The binding site on this cyclophilin-like domain-containing protein from Clostridia posed a mixed chemical problem. Its strands displayed aromatic rings and a leucine among acidic side chains, while a neighboring loop was rich in hydroxyl groups. A binder had to cover the nonpolar surface without stranding the polar groups beside it.

Target sequence: MQGIMINVGGQSFQAILYDNETAKTLKERLPLTLLMEELNGNEKFYYLEDGLPTDSEHVGNIQTGDIMLFGSDCLVLFFDDFNTSYSYTRIGHIEDSQGFADALADGTVEVTFRAGE

Starting design, a helical minibinder of 93 residues: NEFARAARKELEESAEEFKELLDEEVLSDEEVDEAVEKMIEVVERMAKKYGGASDEELVEKIVEEARKELKGFNSDILRGLERLLKRVKERLR

The predicted pose of the binder on its target:
Amino acid sequence: MQGIMINVGGQSFQAILYDNETAKTLKERLPLTLLMEELNGNEKFYYLEDGLPTDSEHVGNIQTGDIMLFGSDCLVLFFDDFNTSYSYTRIGHIEDSQGFADALADGTVEVTFRAGE
Amino acid sequence: NEFARAARKELEESAEEFKELLDEEVLSDEEVDEAVEKMIEVVERMAKKYGGASDEELVEKIVEEARKELKGFNSDILRGLERLLKRVKERLR
């Protein structure tokens, strides 16, 4: 199973990527170290300089550890569960999200994305 | 104020994108337009009130005020508008 590693707060989290062009394109750009901003106490986001392919859909429900694209260039890591009326392109999700919200801490945080294994 | 001008332009240009990305059953096009216009009003008022502040400080003040004034709107539109203001801040750095 192909995946990526997300490093934040001195911890590592394994994420599964969906089989789509968006996730493939993101993986080809790794490693990335991003200063991700916080919003609403439930997401970290970063506007990528170059966009990703989009296939937006009504996702309905967000869960901690979901990885999505908003619009064509806004990479989002979610760290709480809630319902949404926005469309997103699905990228992947963290397999074991225990401790993920705590590792993200408050505010802007440095997150490193790298290829798995 | 340069931030206020950039934010107004970006908010006006993004309204159609928000309509496309939001579920129309939850938020009508009219409600999106209304939320955008109210955010522009907050941006302009706060930029005038805090004219000496950094863009970072100004965005914080705008977000605080917007959460009070747009309290009756769907929280997803507010989330989108706030992401956009932070984008404008970063573009001007």

Every effect on binding described here, like every structure, was predicted by computation and not measured. Each candidate carried one mutation and was compared with the baseline, the best design up to that point, which it replaced only if it ranked better.

## Candidate 1: D76E

Binder Asp76, in helix 4, hydrogen-bonded to the target loop at Thr84, Ser85 and Tyr86. Lengthening it to glutamate was strongly disfavored by the calculation. The candidate could not be placed reliably on the target. Since the charge was unchanged, the loop probably required the shorter reach of aspartate.

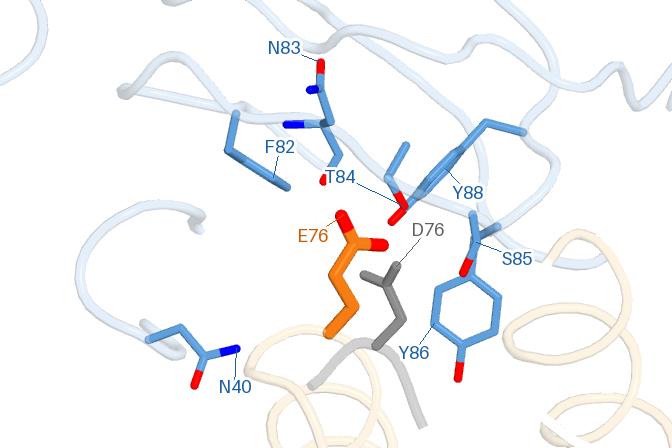
D76E laid onto the baseline pose near target Thr84, Ser85 and Tyr86, with the old side chain gray, the new one orange and target residues blue. The close-ups each come from a single predicted structure, whose polar contacts are dashed; the text follows the consensus of the predictions, so the two can differ.

## Candidate 2: K86Y

Binder Lys86, also in helix 4, lay against target Phe45 and formed a salt bridge with Glu37. Tyrosine raised the predicted affinity, and K86Y entered the baseline. The ring touched both target residues without the salt bridge, suggesting that a broad aromatic surface beside Phe45 was worth more than the charge pair.

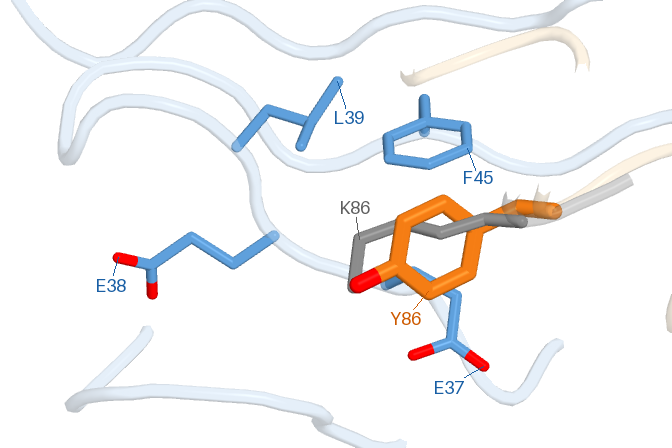
K86Y beside target Glu37 and Phe45.

## Candidate 3: R87F

Binder Arg87 rested on target Tyr47 and paired with Asp73. With phenylalanine there, the design ranked worse. The ring still met Tyr47 but offered Asp73 no counter-charge, the likely cost. Trading a salt bridge for a ring thus had opposite results at adjacent positions.

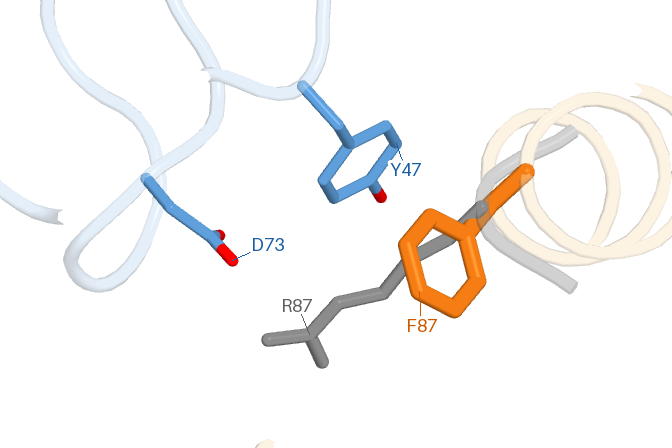
R87F with target Tyr47 and Asp73.

## Candidate 4: R79P

Binder Arg79 touched target Asn40 and Phe82, hydrogen-bonded to Asn42 and formed a salt bridge with Glu43. Proline left the ranking essentially unchanged. It only grazed target Leu39, Asn40 and Tyr86, while the backbone of binder Ile77 gained a hydrogen bond to that tyrosine. Proline is often tolerated near the start of a helix, but the contacts did not explain why losing so much cost so little.

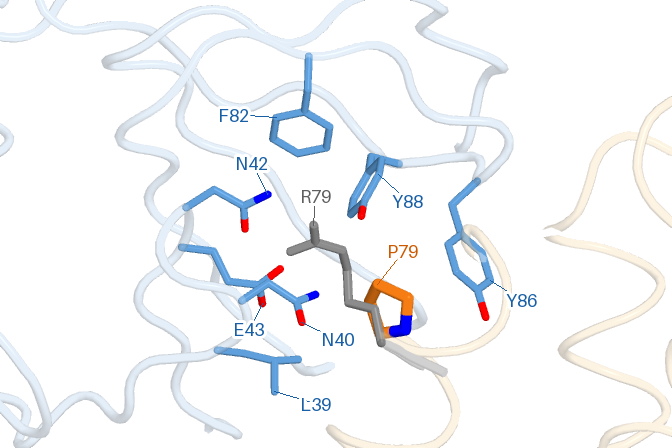
R79P among target Leu39, Asn40, Asn42 and Glu43.

## Candidate 5: R79Q

The same binder Arg79, with its bonds to target Asn42 and Glu43, was changed to glutamine. By the model, this candidate was less likely to bind. Gln79 touched target Leu39 and Asn40 and hydrogen-bonded to Glu43, while binder Asp76 let go of target Thr84. Proline had also lost both the salt bridge and the Thr84 contact, so neither loss alone accounted for the result.

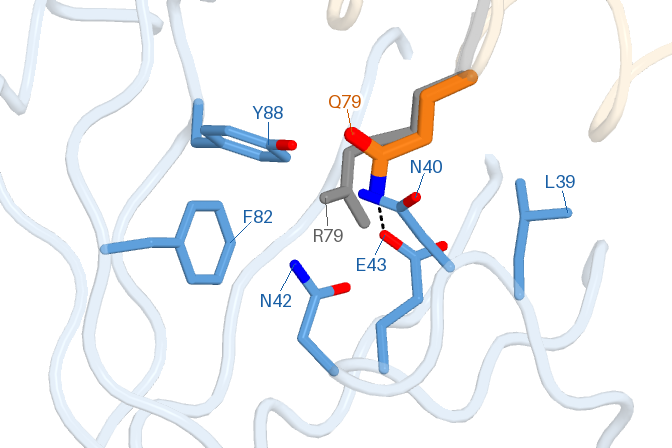
R79Q near target Leu39, Asn40 and Glu43.

## Candidate 6: D23L

Asp23, in a binder loop, contacted target His58 and Ser85 and shared a backbone hydrogen bond with the serine. Predicted affinity fell with leucine. All those contacts persisted, leaving the cause unclear, though a nonpolar group may have been a poor match for such polar neighbors.

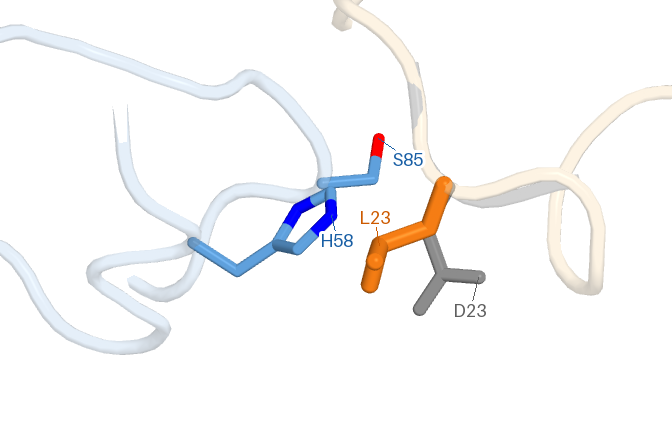
D23L next to target His58 and Ser85.

## Candidate 7: D76H

Histidine replaced binder Asp76, whose hydrogen bonds reached target Thr84 and both the side chain and backbone of Ser85. The candidate ranked far worse. No dependable bound arrangement emerged, plausibly because a bulky ring could not reproduce the bonding geometry of a compact carboxylate.

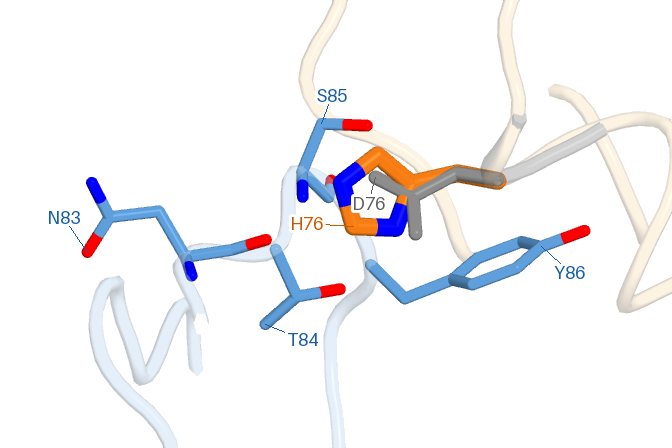
D76H superimposed on the baseline pose, with target Thr84, Ser85 and Tyr86.

## Candidate 8: L21Q

Binder Leu21, in helix 1, sat against target Phe70 and Tyr86, its backbone hydrogen-bonded to Ser87. The calculation disfavored glutamine. Gln21 reached the same partners, but binder Phe18 lost contact with both target rings. A polar amide probably unsettled this hydrophobic cluster.

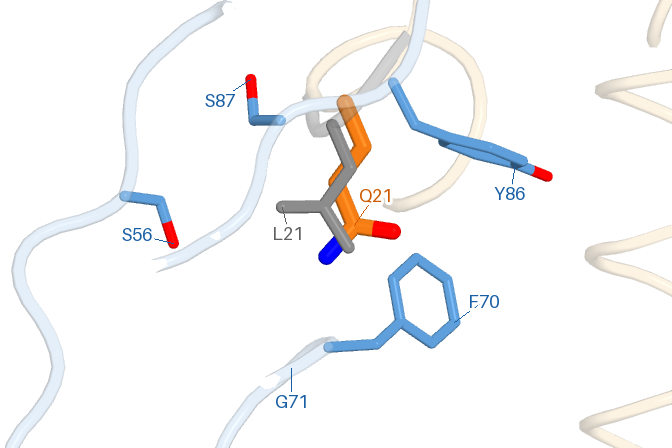
L21Q with target Phe70, Tyr86 and Ser87.

## Candidate 9: L22V

Binder Leu22, in the loop after helix 1, leaned on target Ser85 and Tyr86. Shortening it to valine lowered the predicted affinity. Val22 touched only the tyrosine, and binder Leu21 lost its own contact with that ring. The shorter, beta-branched side chain apparently covered the target loop less well.

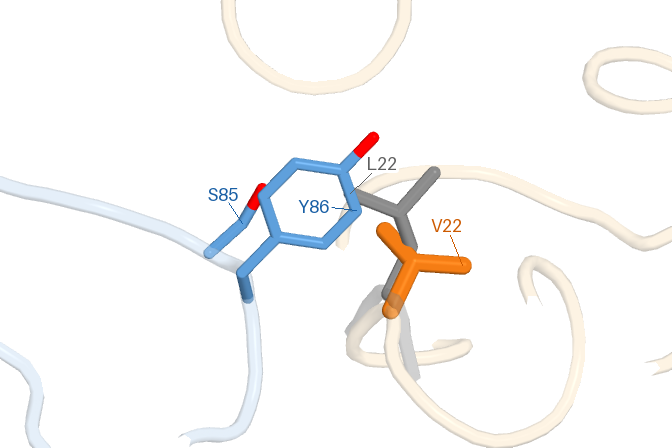
L22V beside target Ser85 and Tyr86.

## Candidate 10: R87K

Lysine took the place of binder Arg87, the partner of target Tyr47 and Asp73. This candidate ranked better and became the baseline. Lys87 kept both the ring contact and the salt bridge, consistent with a need for positive charge, although the contacts did not reveal why it outranked arginine.

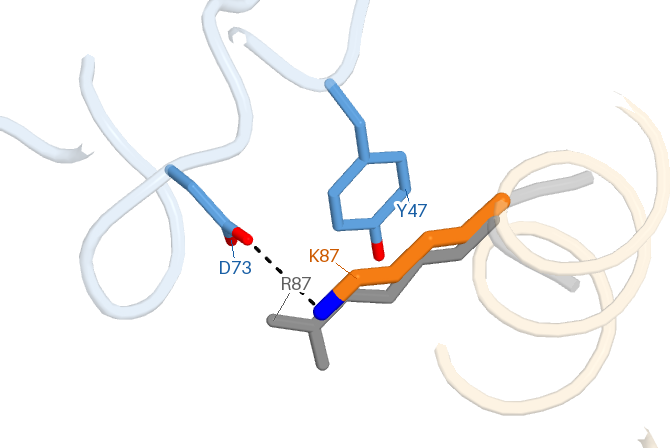
R87K near target Tyr47 and Asp73.

## Candidate 11: L21H

Binder Leu21, still against target Phe70 and Tyr86, was mutated to histidine. The model judged binding far less likely. His21 retained those contacts and the backbone bond to target Ser87, but binder Phe18 parted from target Tyr86, and binder Leu22 from target Ser85. As with glutamine, a polar group here seemed to disturb its neighbors.

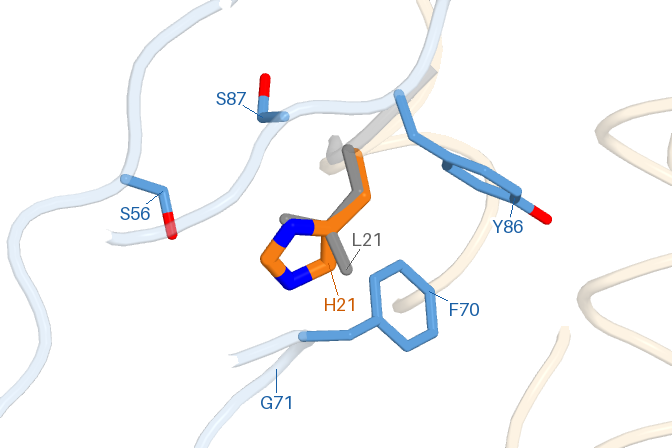
L21H alongside target Phe70, Tyr86 and Ser87.

## Candidate 12: D76Q

Glutamine was substituted for binder Asp76 in its hydrogen-bond network with target Thr84, Ser85 and Tyr86. Predicted affinity dropped sharply, and the model settled on no trustworthy complex. The amide was both longer and neutral, but the glutamate result suggested that added length was enough to spoil the fit.

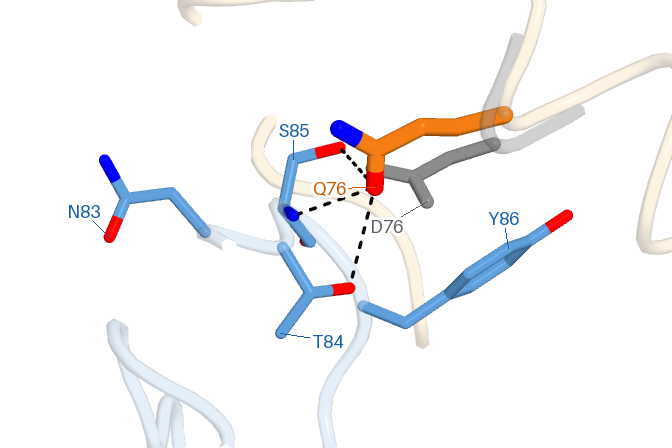
D76Q with target Thr84, Ser85 and Tyr86.

## Candidate 13: L21M

Binder Leu21, in contact with target Phe70 and Tyr86, was exchanged for methionine, another nonpolar residue. The design ranked worse. Met21 touched both rings, yet binder Phe18 lost target Phe70. All three substitutions here had cost Phe18 a contact, hinting that leucine's branched shape helped organize the cluster.

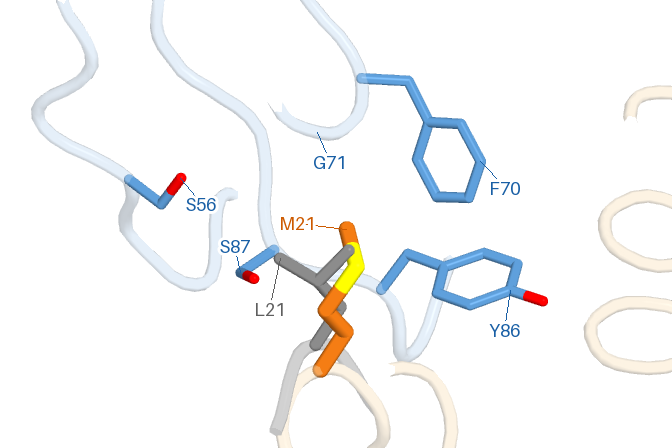
L21M near target Phe70, Tyr86 and Ser87.

## Candidate 14: F18Y

Binder Phe18, in helix 1, contacted target Phe70 and Tyr86. Adding a hydroxyl to make tyrosine was disfavored by the calculation. Tyr18 kept only Phe70, and contacts gained elsewhere did not compensate. The hydroxyl may have been too bulky or too polar for the spot.

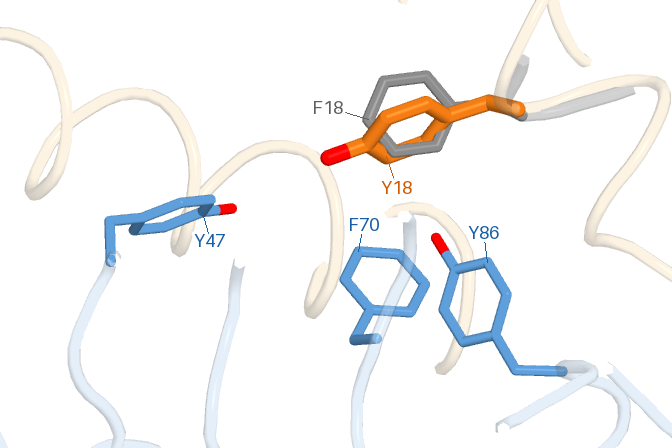
F18Y among target Tyr47, Phe70 and Tyr86.

## Candidate 15: E82L

Binder Glu82, in helix 4, lay against target Leu39. With leucine in its place, predicted affinity was much higher, and E82L joined the baseline. The partner was still Leu39, so the gain probably came from better-matched chemistry: two leucines can exclude water without the cost of desolvating a carboxylate. Binder Asp76 also regained close contact with target Thr84.

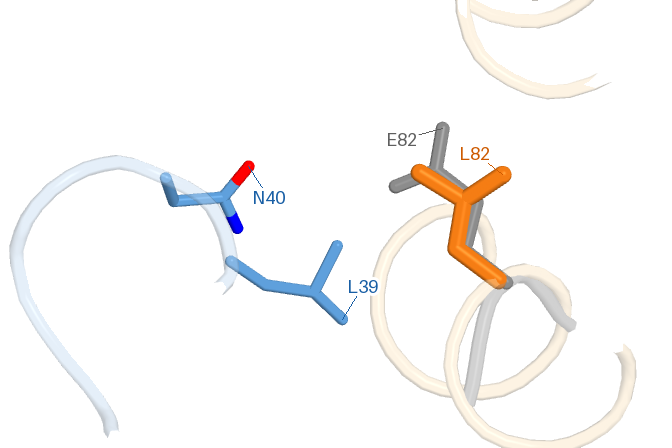
E82L beside target Leu39 and Asn40.

## Candidate 16: R83K

Binder Arg83 reached from helix 4 among target Leu39, Phe45, Tyr47 and Phe70, forming a salt bridge with Glu43 and a hydrogen bond to Tyr88. The lysine candidate ranked far worse. Lys83 preserved the salt bridge and nonpolar contacts and added target Cys74, but the Tyr88 bond vanished, as did one from the backbone of binder Gly80 to target Tyr86. The pocket likely needed arginine's flat guanidinium group, with its several donors, as well as its charge.

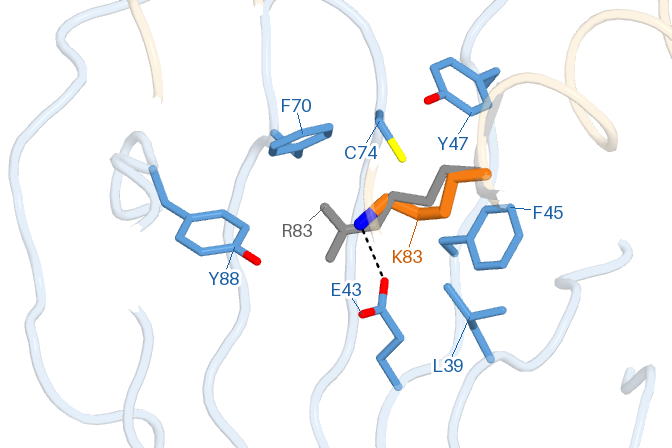
R83K with target Glu43, Phe45, Tyr47, Phe70 and Tyr88.

## Candidate 17: E90Q

Binder Glu90, near the end of helix 4, only brushed target Tyr46. The calculation favored glutamine, and E90Q was carried forward. Gln90 settled against target Tyr46 and Tyr47 and hydrogen-bonded to the Tyr47 backbone, as binder Arg91 now did too. An amide can donate hydrogen bonds where a carboxylate cannot, and shedding negative charge may also have suited this acidic surface.

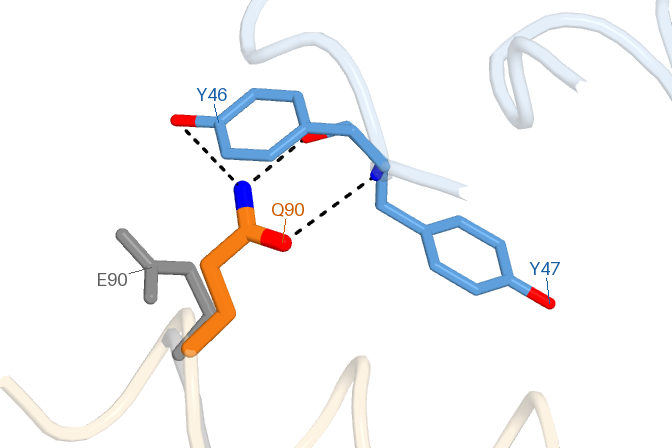
E90Q next to target Tyr46 and Tyr47.

## Candidate 18: F18L

Leucine replaced binder Phe18 against target Phe70 and Tyr86. Predicted affinity held about level, so the baseline kept phenylalanine. Leu18 reached both rings, although binder Val26 and Asp76 loosened their hold on target Ser85. Taken with the tyrosine result, this suggested that nonpolar fit mattered more than aromaticity.

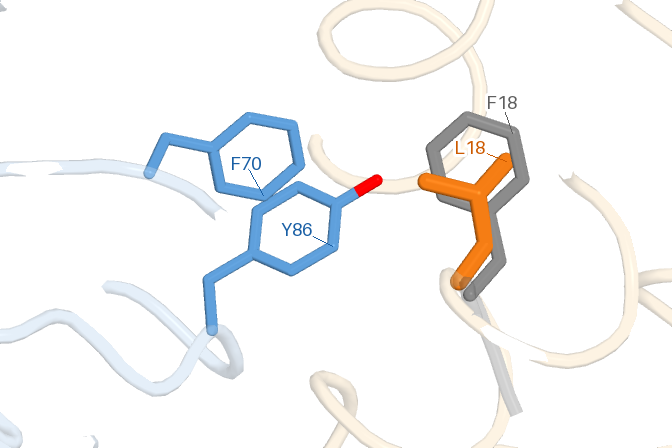
F18L with target Phe70 and Tyr86.

## Candidate 19: K87R

Binder Lys87, touching target Tyr47 and paired with Asp73, was returned to arginine. The two designs ranked about equally, and lysine stayed. Arginine made the same contacts, so lysine's earlier advantage may have depended on the surrounding sequence or on variation in the calculation.

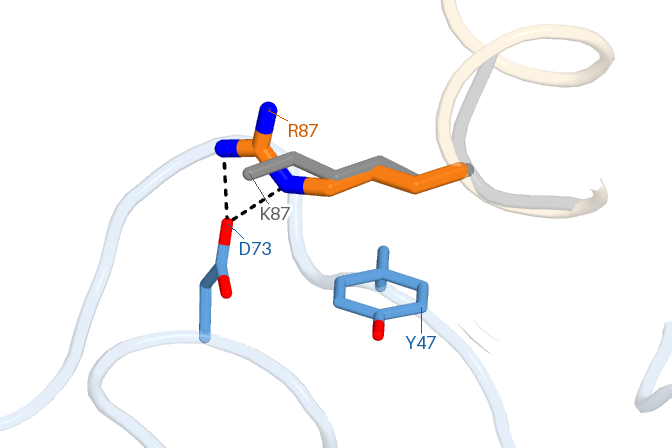
K87R beside target Tyr47 and Asp73.

## What the predictions favored

The best design combined E82L, K86Y, R87K and E90Q, all in helix 4. It ranked far better than the start, and its interface was predicted with confidence.

Final sequence: NEFARAARKELEESAEEFKELLDEEVLSDEEVDEAVEKMIEVVERMAKKYGGASDEELVEKIVEEARKELKGFNSDILRGLLRLLYKVKQRLR

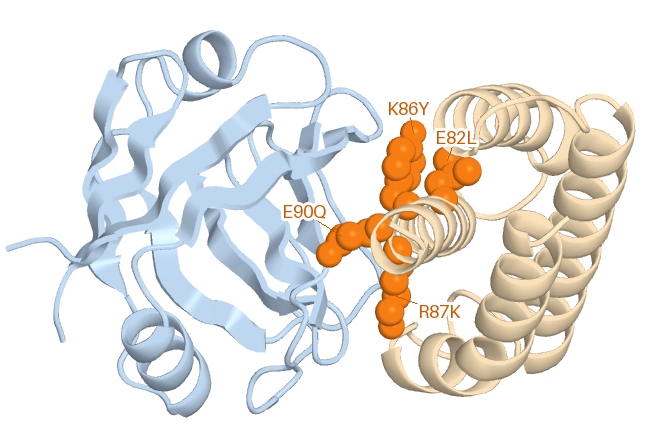
The final complex, with the target pale blue, the binder pale orange and side chains that differ from the start as orange spheres.

Two polar binder residues appeared to anchor the interface: Asp76 on the target loop from Thr84 to Tyr86, and Arg83 in the aromatic pocket beside target Glu43 and Tyr88. Over target Phe70, Ser85 and Tyr86, the predictions favored a nonpolar cluster, with leucine at binder positions 21 and 22 and phenylalanine or leucine at 18. Along helix 4, they favored leucine at 82 against target Leu39, tyrosine at 86 against target Phe45, a positive charge at 87 for target Asp73, and a neutral amide at 90 for the backbone of target Tyr47.

The calculation strongly disfavored enlarging binder Asp76 or replacing Arg83 with lysine, so conserving charge was no protection. It also disfavored polar residues or methionine at binder position 21, tyrosine at 18, valine at 22, leucine at 23 and phenylalanine at 87. Position 79 yielded no simple rule, since the model tolerated proline there but penalized glutamine.